# Editing an antibody Fv against ribosomal protein uL23

The target is the bacterial large ribosomal subunit protein uL23.

Target sequence: MEAHDIIIRPIITEKTMDGNTQKKYTFEVAKEATKIDVKRAVEAAFGVKVSKVNTLHVRGRLRRQGRYQGYTRSWKKAVVTLTEESRTIEFFESMV

Starting Fv, with heavy (HC) and light (LC) chains each numbered sequentially: VH: QVQLQQSGPELEKPGASVKISCKASGYTYTFQTFNWVKQSHGKSLEWIGLIIDYNGKTSYNQKFRGKATLTVDKSSSTAYMDLLSLTSEDSAVYFCARLNYPNITFDYWGSGTPVTVSS VL: DIELTQSPAIMSASPGEKVTMTCSASSSVKYIHWYQQKSGTSPKRWIYDTSKLASGVPGRFSGSGSGNSYSLTISSVEAEDDATYYCQQFSNAIHTFGSGTKVEIK

A model of the two together, with the target as the first chain:
């Protein structure tokens, strides 16, 4: 699996941005990606050193649009923790 | 090979608006951050702002708030910049550039769009 | 905002000469990046993270510095190095460029 196919999008919320001060960054990742895949992809994409990856399967939610309803897709969330010596992911500073 | 194709030269009157575009091709990431940079004749480069194609989120240099408005169409990989209430000070070459995430540099640049505001 | 002051604004050099230009920041920065722009063209990323050469950049180029003071050096200039060189930094969500150093090869 190519590294650039593993990271889908950053997850930007007040909660995830709070984690950035502790060098923790949250992404949607490919469902089939392992923790090792995510570590390698984040290191390559952002030029950082990863100490820990936690993944979580996020279940699809029921959503209504007028009289139509359906489930949103399920997806995989990864919380990536950087080493103490790593540079931060400065991209997130652009989000403020 | 990443390429950024910008729209052609614009000639406008003071007080008008102009919309210029930047289409990306050949990239490998699932999301991209487009940056816009102004270069006035004989002057240095000025960063205008950025837009993320995934969610349309923007960040602006305070100097350009109210002057520039950034939008993006992810399906066509095209970013747009609207310049409002043009004056002669807006005459410049406007570049789009791709953000390189590891070092927050601009690794690929468009060829630039000249905008000329005549009196 | 951090201001970047480049010196000199313009310099002339003959092929084979060593050329050094500077980029001074109004406050300490961690990295300075450099772009080369030839007349009538777009800037190209040249040096990043202060000292790392972008792909395709000849080995005669080098970058150094820390804190407020950074430099770009060409050990032995060649005719193709005739261009303007801009430094750049990112901090506090703002990208800032220097005013440029134009290198004219005679």
């Amino acid at each position: 699996m190519e590294a650039h196919d593993i990271i889908i999008r950053p997850i930007i919320t007040e909660k995830t941005m709070d984690g950035n001060t502790q060098k923790k960054y949250t992404f949607e990742v490919a469902k089939e990606a392992t923790k090792i895949d995510v570590k390698r992809a984040v290191e390559a994409a952002f030029g950082v050193k990863v100490s820990k990856v936690n993944t979580l399967h996020v279940r699809g939610r029921l959503r209504r649009q007028g009289r139509y309803q359906g489930y949103t897709r399920s997806w995989k969330k990864a919380v990536v923790t950087l080493t103490e010596e790593s540079r931060t992911i400065e991209f997130f500073e652009s989000m403020v | 090979q990443v390429q950024l194709q910008q729209s052609g030269p614009e000639l406008e009157k003071p007080g008008a608006s102009v919309k210029i575009s930047c289409k990306a091709s050949g990239y490998t990431y699932t999301f991209q951050t487009f940056n816009w940079v102004k270069q006035s004749h004989g002057k240095s480069l000025e960063w205008i702002g950025l837009i993320i194609d995934y969610n349309g989120k923007t960040s602006y240099n305070q100097k350009f708030r109210g002057k520039a408005t950034l939008t993006v169409d992810k399906s066509s990989s095209t970013a747009y910049m609207d310049l409002l209430s043009l004056t002669s000070e807006d005459s410049a070459v406007y570049f789009c550039a791709r953000l390189n995430y590891p070092n927050i540099t601009f690794d690929y640049w468009g060829s630039g769009t000249p905008v000329t505001v005549s009196s | 905002d951090i201001e970047l002051t480049q010196s000199p604004a313009i310099m002339s050099a003959s092929p084979g000469e060593k050329v050094t230009m500077t980029c001074s920041a109004s406050s300490s920065v961690k990295y300075i990046h450099w772009y080369q722009q030839k007349s009538g063209t777009s800037p190209k990323r040249w040096i990043y993270d202060t000292s790392k050469l972008a792909s395709g950049v000849p080995g005669r180029f080098s970058g150094s510095g820390s804190g407020n003071s950074y430099s770009l050096t060409i050990s032995s200039v060649e005719a193709e190095d005739d261009a303007t060189y801009y430094c750049q930094q990112f901090s506090n969500a703002i990208h800032t460029f220097g005013s440029g150093t134009k290198v004219e090869i005679k």

Nothing here is measured: all structures and binding effects come from a prediction model.

## CDR-H1, CDR-H2 and the light-chain loops

The first mutant combines HC T28D with LC Y31L/F90W. In the starting design, which is the incumbent, HC T28 rests against target H4, LC Y31 against target R87, and LC F90 against target E90 and E93. Given these edits, the mutant is expected to fall far short of the incumbent in binding. The model cannot place it reliably on the target, so there are no new contacts to read, and no single edit can be blamed.

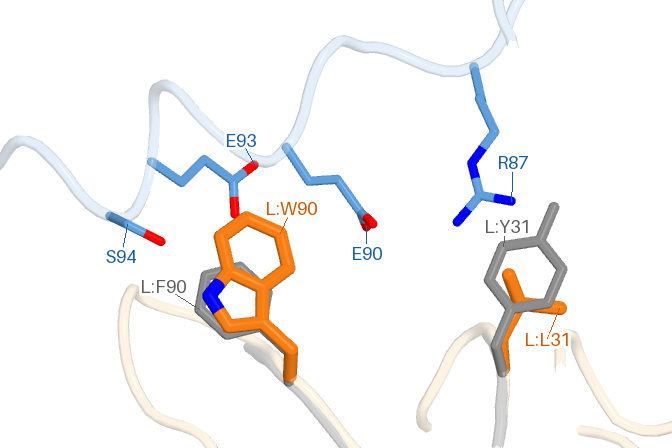
LC F90W and Y31L are laid onto the incumbent's pose near target R87, E90, E93 and S94, with old side chains gray, new ones orange and target residues blue. The close-ups each come from a single predicted structure, whose polar contacts are dashed; some don't hold up in repeat predictions, and the text doesn't count them.

Next comes HC F31N with LC A93T. The ring of HC F31, in CDR-H1, lies against target R9, P10 and F91, while LC A93 only grazes target E93. Carrying this pair, the modelled complex appears far less stable than the incumbent's, and its geometry is uncertain. Trading a large nonpolar ring for a small amide is a plausible cause, although the LC edit may contribute.

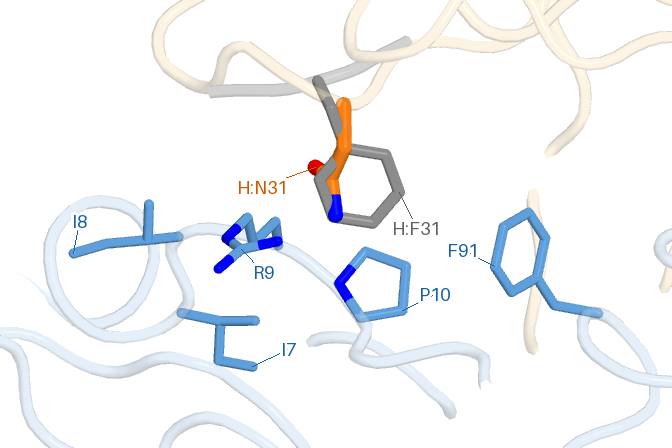
HC F31N is overlaid on the incumbent's pose beside target I7, I8, R9, P10 and F91.

HC N55D puts a negative charge on a CDR-H2 position that has no lasting contact with the target. With this edit, predicted binding improves. The aspartate makes no lasting contact either, and LC F90 loses its contact with target E90, so the contacts do not explain the gain. HC N55D is carried forward in the new incumbent.

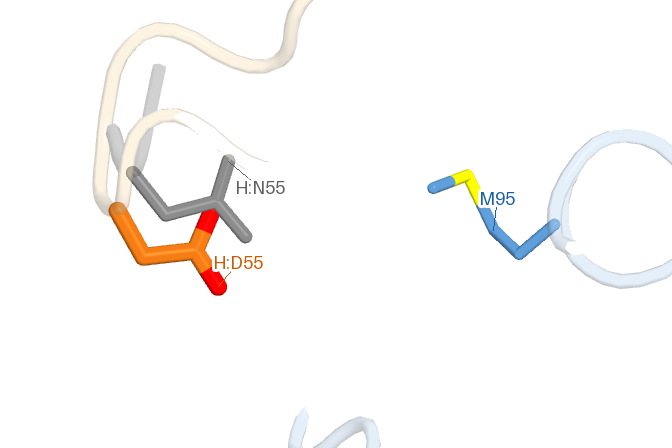
HC N55D is shown with target M95.

## Around target F91 and F46

HC T33V replaces a CDR-H1 threonine that sits against F91, in the target's C-terminal helix. The edit makes predicted binding much weaker. Valine still meets target F91, and HC Y29 gains target A45, but in CDR-H3, HC Y101 loses target F91 and HC P102 loses target A45. Valine is nearly the shape of threonine, so the missing hydroxyl may have helped to position the neighboring loop. A more hydrophobic residue is not automatically a better partner for an aromatic ring.

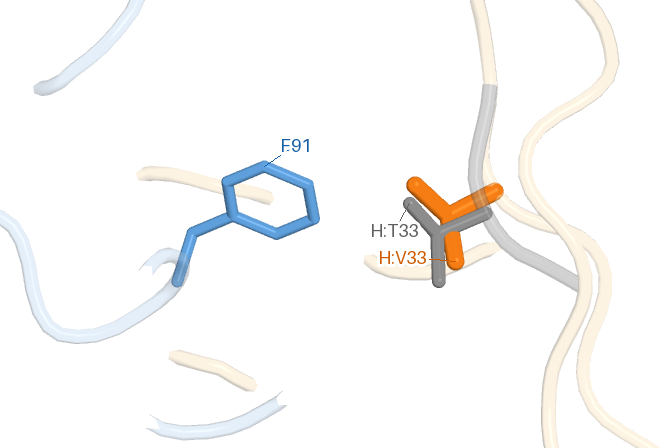
HC T33V is shown next to target F91.

The following mutant is HC F31I/T33I/P102W. In the incumbent, HC F31 touches target R9, P10 and F91, HC T33 touches target F91, and HC P102 lies on target A45 and F46. Given these edits, the mutant is expected to bind far less well than the incumbent. It docks differently, with HC I31 at target I12, HC I33 at target M95, and HC W102 at target I7 and F46. The new side chains all find nonpolar partners, but apparently at the cost of the original fit.

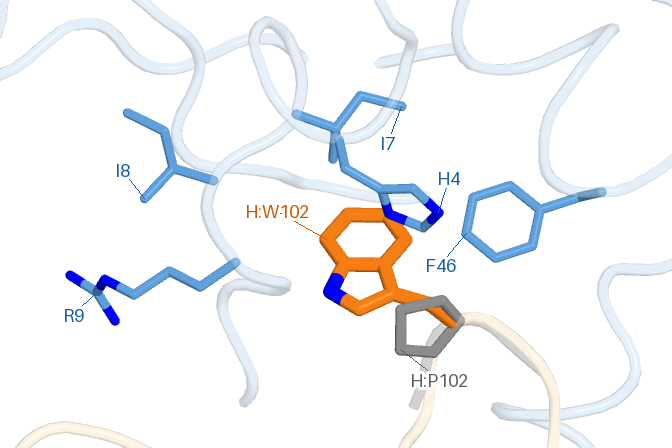
HC P102W is shown with target H4, I7, I8, R9 and F46, with the incumbent laid onto the mutant's pose.

HC I104N makes a CDR-H3 residue polar where it lies against target E90 and F91. Carrying it, the predicted complex appears much less stable. The asparagine only brushes those target residues. The backbone of HC P102 gains a hydrogen bond to target R87, and LC F90 moves from target E93 and S94 to E90. In this setting, the amide seems to give up nonpolar contact without forming a hydrogen bond of its own.

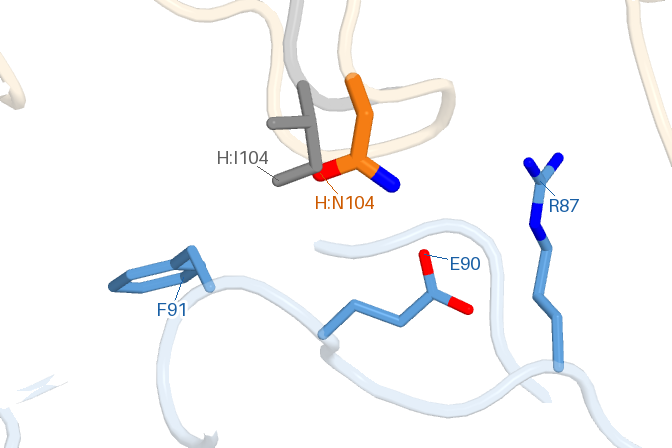
HC I104N is shown with target R87, E90 and F91.

HC F31V, made alone, shrinks the side chain that covers target R9, P10 and F91 while keeping it nonpolar. Here predicted binding suffers badly, and no dependable docking emerges. This mutant isolates the position: hydrophobicity alone is not enough, and the reach or flat face of phenylalanine is probably needed.

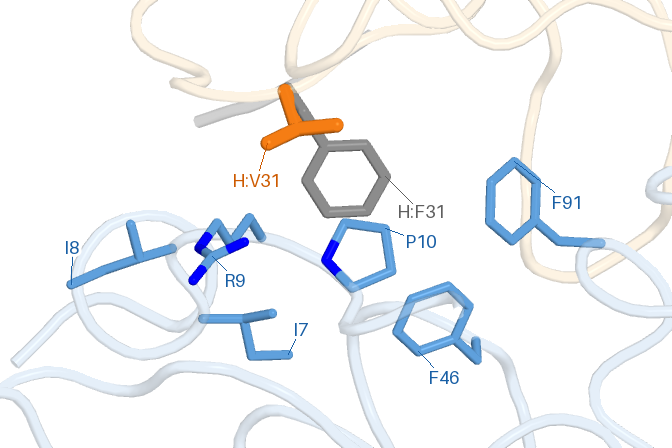
HC F31V is overlaid on the incumbent's pose among target I7, I8, R9, P10, F46 and F91.

## The target's C-terminal end

HC G56D is paired with LC A93S. HC G56, in CDR-H2, has no persistent target contact, and LC A93, in CDR-L3, now rests against target S94. The pair makes predicted binding weaker. LC S93 forms a hydrogen bond to the backbone of target E93, but HC S59 loses its bond to the backbone of target S94, and HC D56 finds no partner. One hydrogen bond is traded for another, and replacing a flexible glycine may also strain the loop.

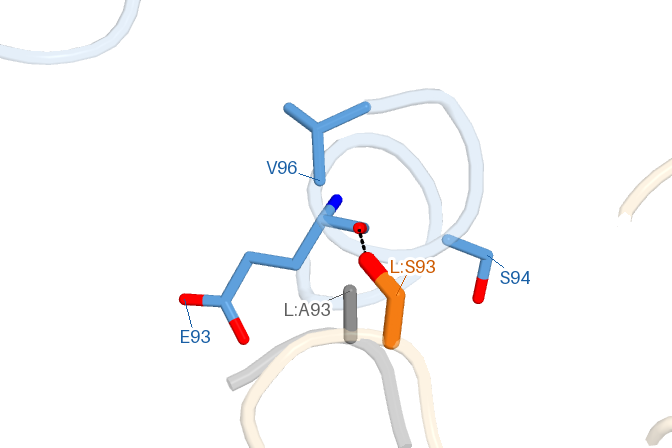
LC A93S is shown with target E93, S94 and V96.

HC I52V/D53Q/I104N revisits the asparagine in new company. HC I52, in CDR-H2, touches target F91 and M95, HC D53 has no regular contact, and HC I104 meets target E90 and F91. Given these edits, the mutant is expected to surpass the incumbent in binding. HC V52 keeps only target F91, HC Q53 stays out of contact, and HC N104 now forms a hydrogen bond to target E90. HC Y27 gains contact and a hydrogen bond with target H4, and HC Y29 reaches target A45. Meanwhile HC F31 loses target R9, LC F90 loses target E93, and HC S59 loses its bond to target S94.

Since HC I104N fares so poorly alone, the CDR-H2 edits may let the Fv settle where the amide can be used, though their separate roles are unknown. All three edits pass into the new incumbent.

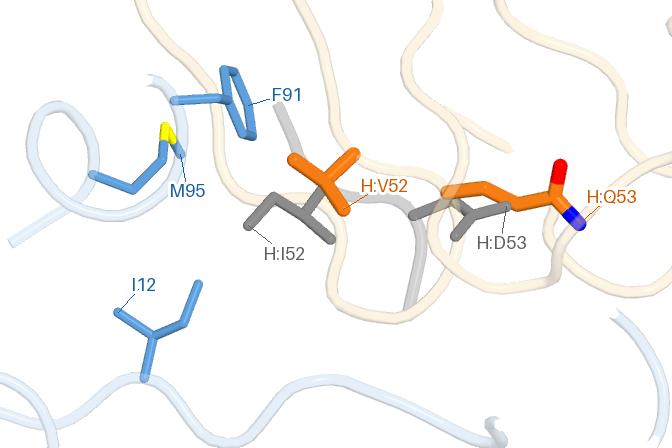
HC I52V and D53Q are shown with target I12, F91 and M95.

## The target's N-terminal stretch and the F91 patch

HC T30Y/F31E is combined with LC Y31K. HC T30 hydrogen-bonds to the backbone of target I8, HC F31 now sits among target I7, P10 and F46, and LC Y31 lies along target R87. Carrying these edits, the modelled complex appears far less stable, with no trustworthy arrangement of the partners. Each edit is a candidate cause: tyrosine is much longer than the hydrogen-bonding threonine, glutamate brings charge into a nonpolar patch, and lysine would face an arginine.

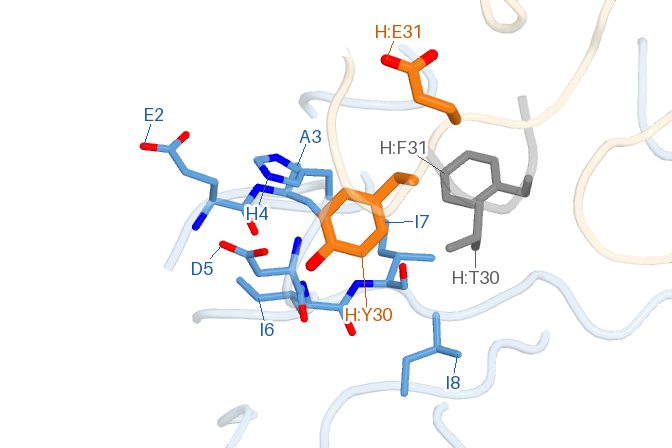
HC F31E and T30Y are overlaid on the incumbent's pose beside target residues E2 through I8.

HC T28L/F31L/N103L installs leucines in CDR-H1 and CDR-H3. HC T28 lightly touches target H4, HC F31 contacts target I7, P10 and F46, and HC N103 skims target R87. With this set, predicted binding suffers greatly. The Fv shifts, leaving HC L28 and L31 without a stable contact, while HC L103 meets target E90. HC Y27 loses its hydrogen bond to target H4, and HC L50 and V52 come off target F91. The result fits a need for the ring at HC 31, without isolating it.

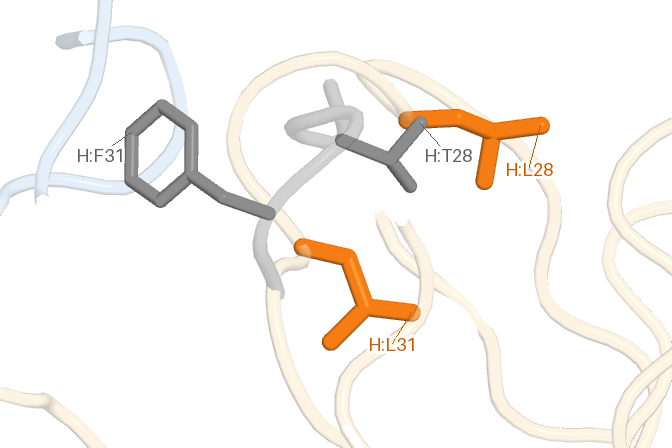
HC F31L and T28L are shown with the incumbent laid onto the mutant's pose, with no target residue near enough to draw.

HC Y29L/L50P edits both ends of the heavy-chain footprint. HC Y29 spans target A3, H4 and A45, and HC L50, in CDR-H2, covers target F91 and M95. The pair makes predicted binding weaker. HC L29 retains only target H4, and HC P50 hardly reaches target M95. HC T28 gains target H4, but HC Y27 loses both its contact and its hydrogen bond there. Both replacements are smaller and probably leave nonpolar surface uncovered.

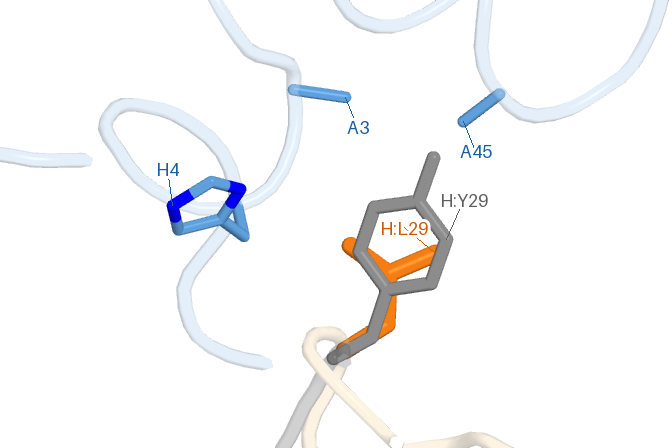
HC Y29L is shown with target A3, H4 and A45.

HC V52P comes with LC Y31D. HC V52 touches target F91, and LC Y31, in CDR-L1, touches target R87. Given these edits, the mutant is expected to bind better than the incumbent. HC P52 keeps target F91, while LC D31 has no lasting contact, so no new salt bridge accounts for the gain. HC Y27 adds a hydrogen bond to target E2, HC F31 trades target P10 for A45, HC Y54 trades target R9 for I12, and HC P102 loses target A45. Proline may stiffen CDR-H2 in a useful shape, and aspartate may suit the positive charge of target R87 from a distance, but neither is tested alone. This mutant becomes the incumbent.

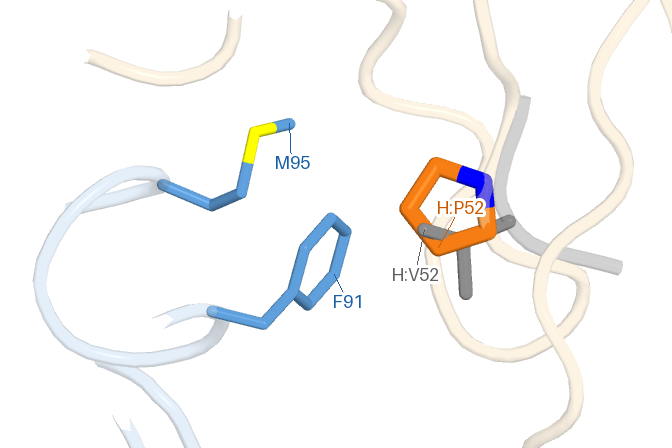
HC V52P is shown with target F91 and M95.

## Contacts with target F46 and I12

HC P102F changes a CDR-H3 proline that lies against target F46 and G47 and whose backbone hydrogen-bonds to target R87. Carrying it, the predicted complex appears much less stable, and the model settles on no credible placement. As with the earlier tryptophan, a large ring may not fit here, and the loop may rely on proline's constrained backbone.

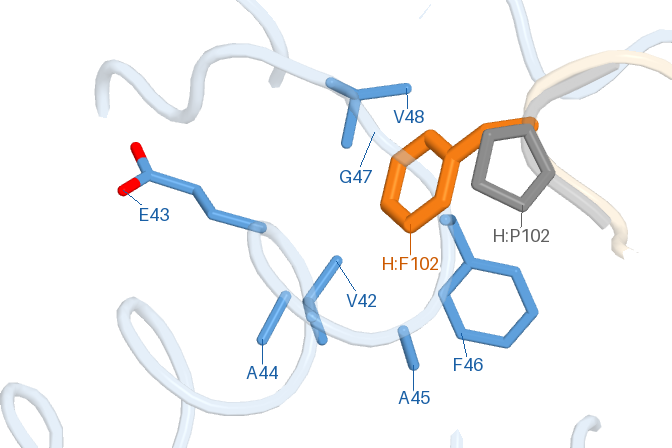
HC P102F is overlaid on the incumbent's pose beside target residues V42 through V48, including F46 and G47.

In HC T30R/Y54N/L99D, every edited position is in contact. HC T30 bonds to the backbone of target I8, HC Y54 covers target P10, I12 and F92, and HC L99, in CDR-H3, meets target F91. With these edits, predicted binding suffers severely, and the docking is unresolved. Lengthening the threonine, removing the ring or placing a charge against target F91 could each be responsible.

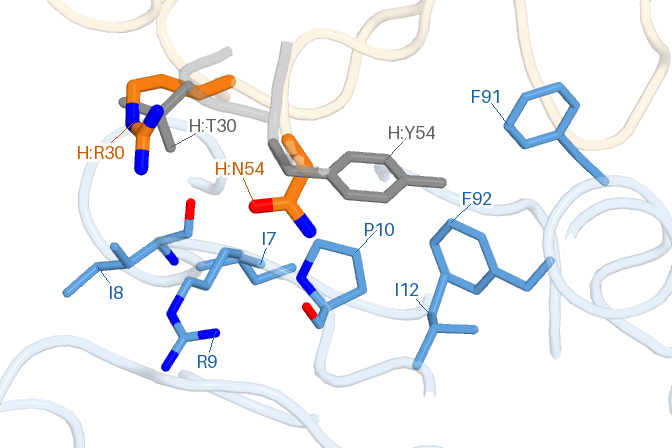
HC T30R and Y54N are overlaid on the incumbent's pose near target I7, I8, R9, P10, I12, F91 and F92.

HC Y54A cuts the CDR-H2 tyrosine that lies across target P10, I12 and F92 down to a methyl group. The edit makes predicted binding far weaker, and no reliable complex is obtained. The tyrosine's broad cover of this nonpolar patch is probably a main support of the interface, and its loss alone could account for the previous result.

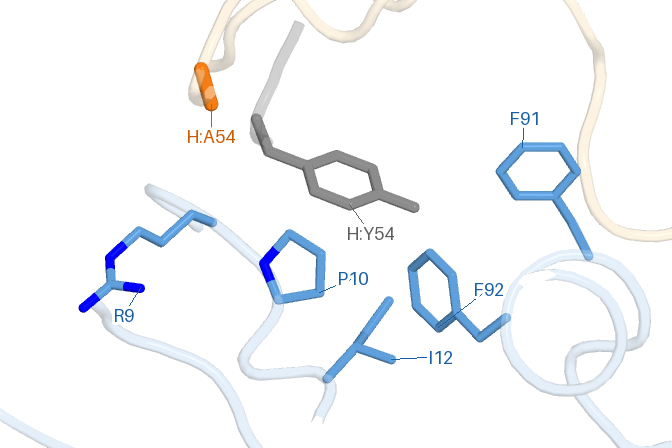
HC Y54A is overlaid on the incumbent's pose near target R9, P10, I12, F91 and F92.

## The assembled interface

The best design carries HC I52P/D53Q/N55D/I104N and LC Y31D. Its predicted binding is far better than that of the starting Fv, and its interface is modelled with confidence.

Final sequence: VH: QVQLQQSGPELEKPGASVKISCKASGYTYTFQTFNWVKQSHGKSLEWIGLIPQYDGKTSYNQKFRGKATLTVDKSSSTAYMDLLSLTSEDSAVYFCARLNYPNNTFDYWGSGTPVTVSS VL: DIELTQSPAIMSASPGEKVTMTCSASSSVKDIHWYQQKSGTSPKRWIYDTSKLASGVPGRFSGSGSGNSYSLTISSVEAEDDATYYCQQFSNAIHTFGSGTKVEIK

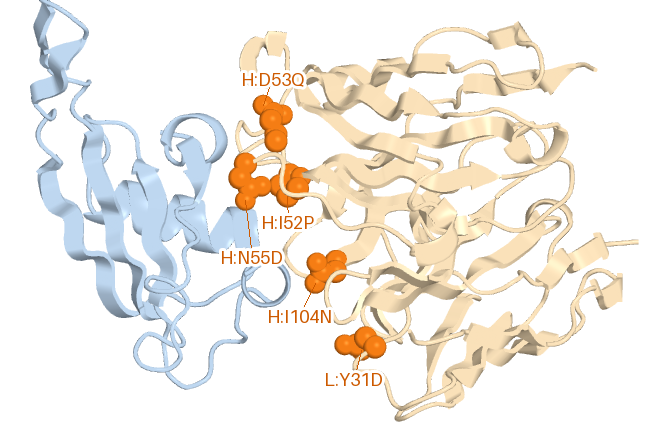
The whole final complex is shown with the target pale blue, the Fv pale orange, and side chains that differ from the start as orange spheres.

The predictions favor a mostly nonpolar, heavy-chain grip centered on target F91, which is surrounded by HC T33, L50, P52, L99 and Y101 and by LC F90. On either side they favor aromatic rings, with HC F31 against target I7, A45 and F46, and HC Y54 against target P10, I12 and F92. Single edits support those rings, as well as threonine at HC 33 and a compact proline at HC 102, next to target F46 and G47.

Around this core, the favored design has HC Y27 and Y29 at the target's N-terminus, HC T30 bonded to the backbone of target I8, and both LC D49 and the HC P102 backbone engaging target R87. These roles rest on modelled contacts or combined edits, so they are less certain.

The predictions argue against shrinking the rings at HC 31 and 54, adding bulk at HC 102, removing the hydroxyl at HC 33, or making HC 104 polar without accompanying edits. They leave the most room for gains in CDR-H2, at HC 52, 53 and 55, where the retained edits add no direct contact and may act by adjusting how the rest of the Fv sits.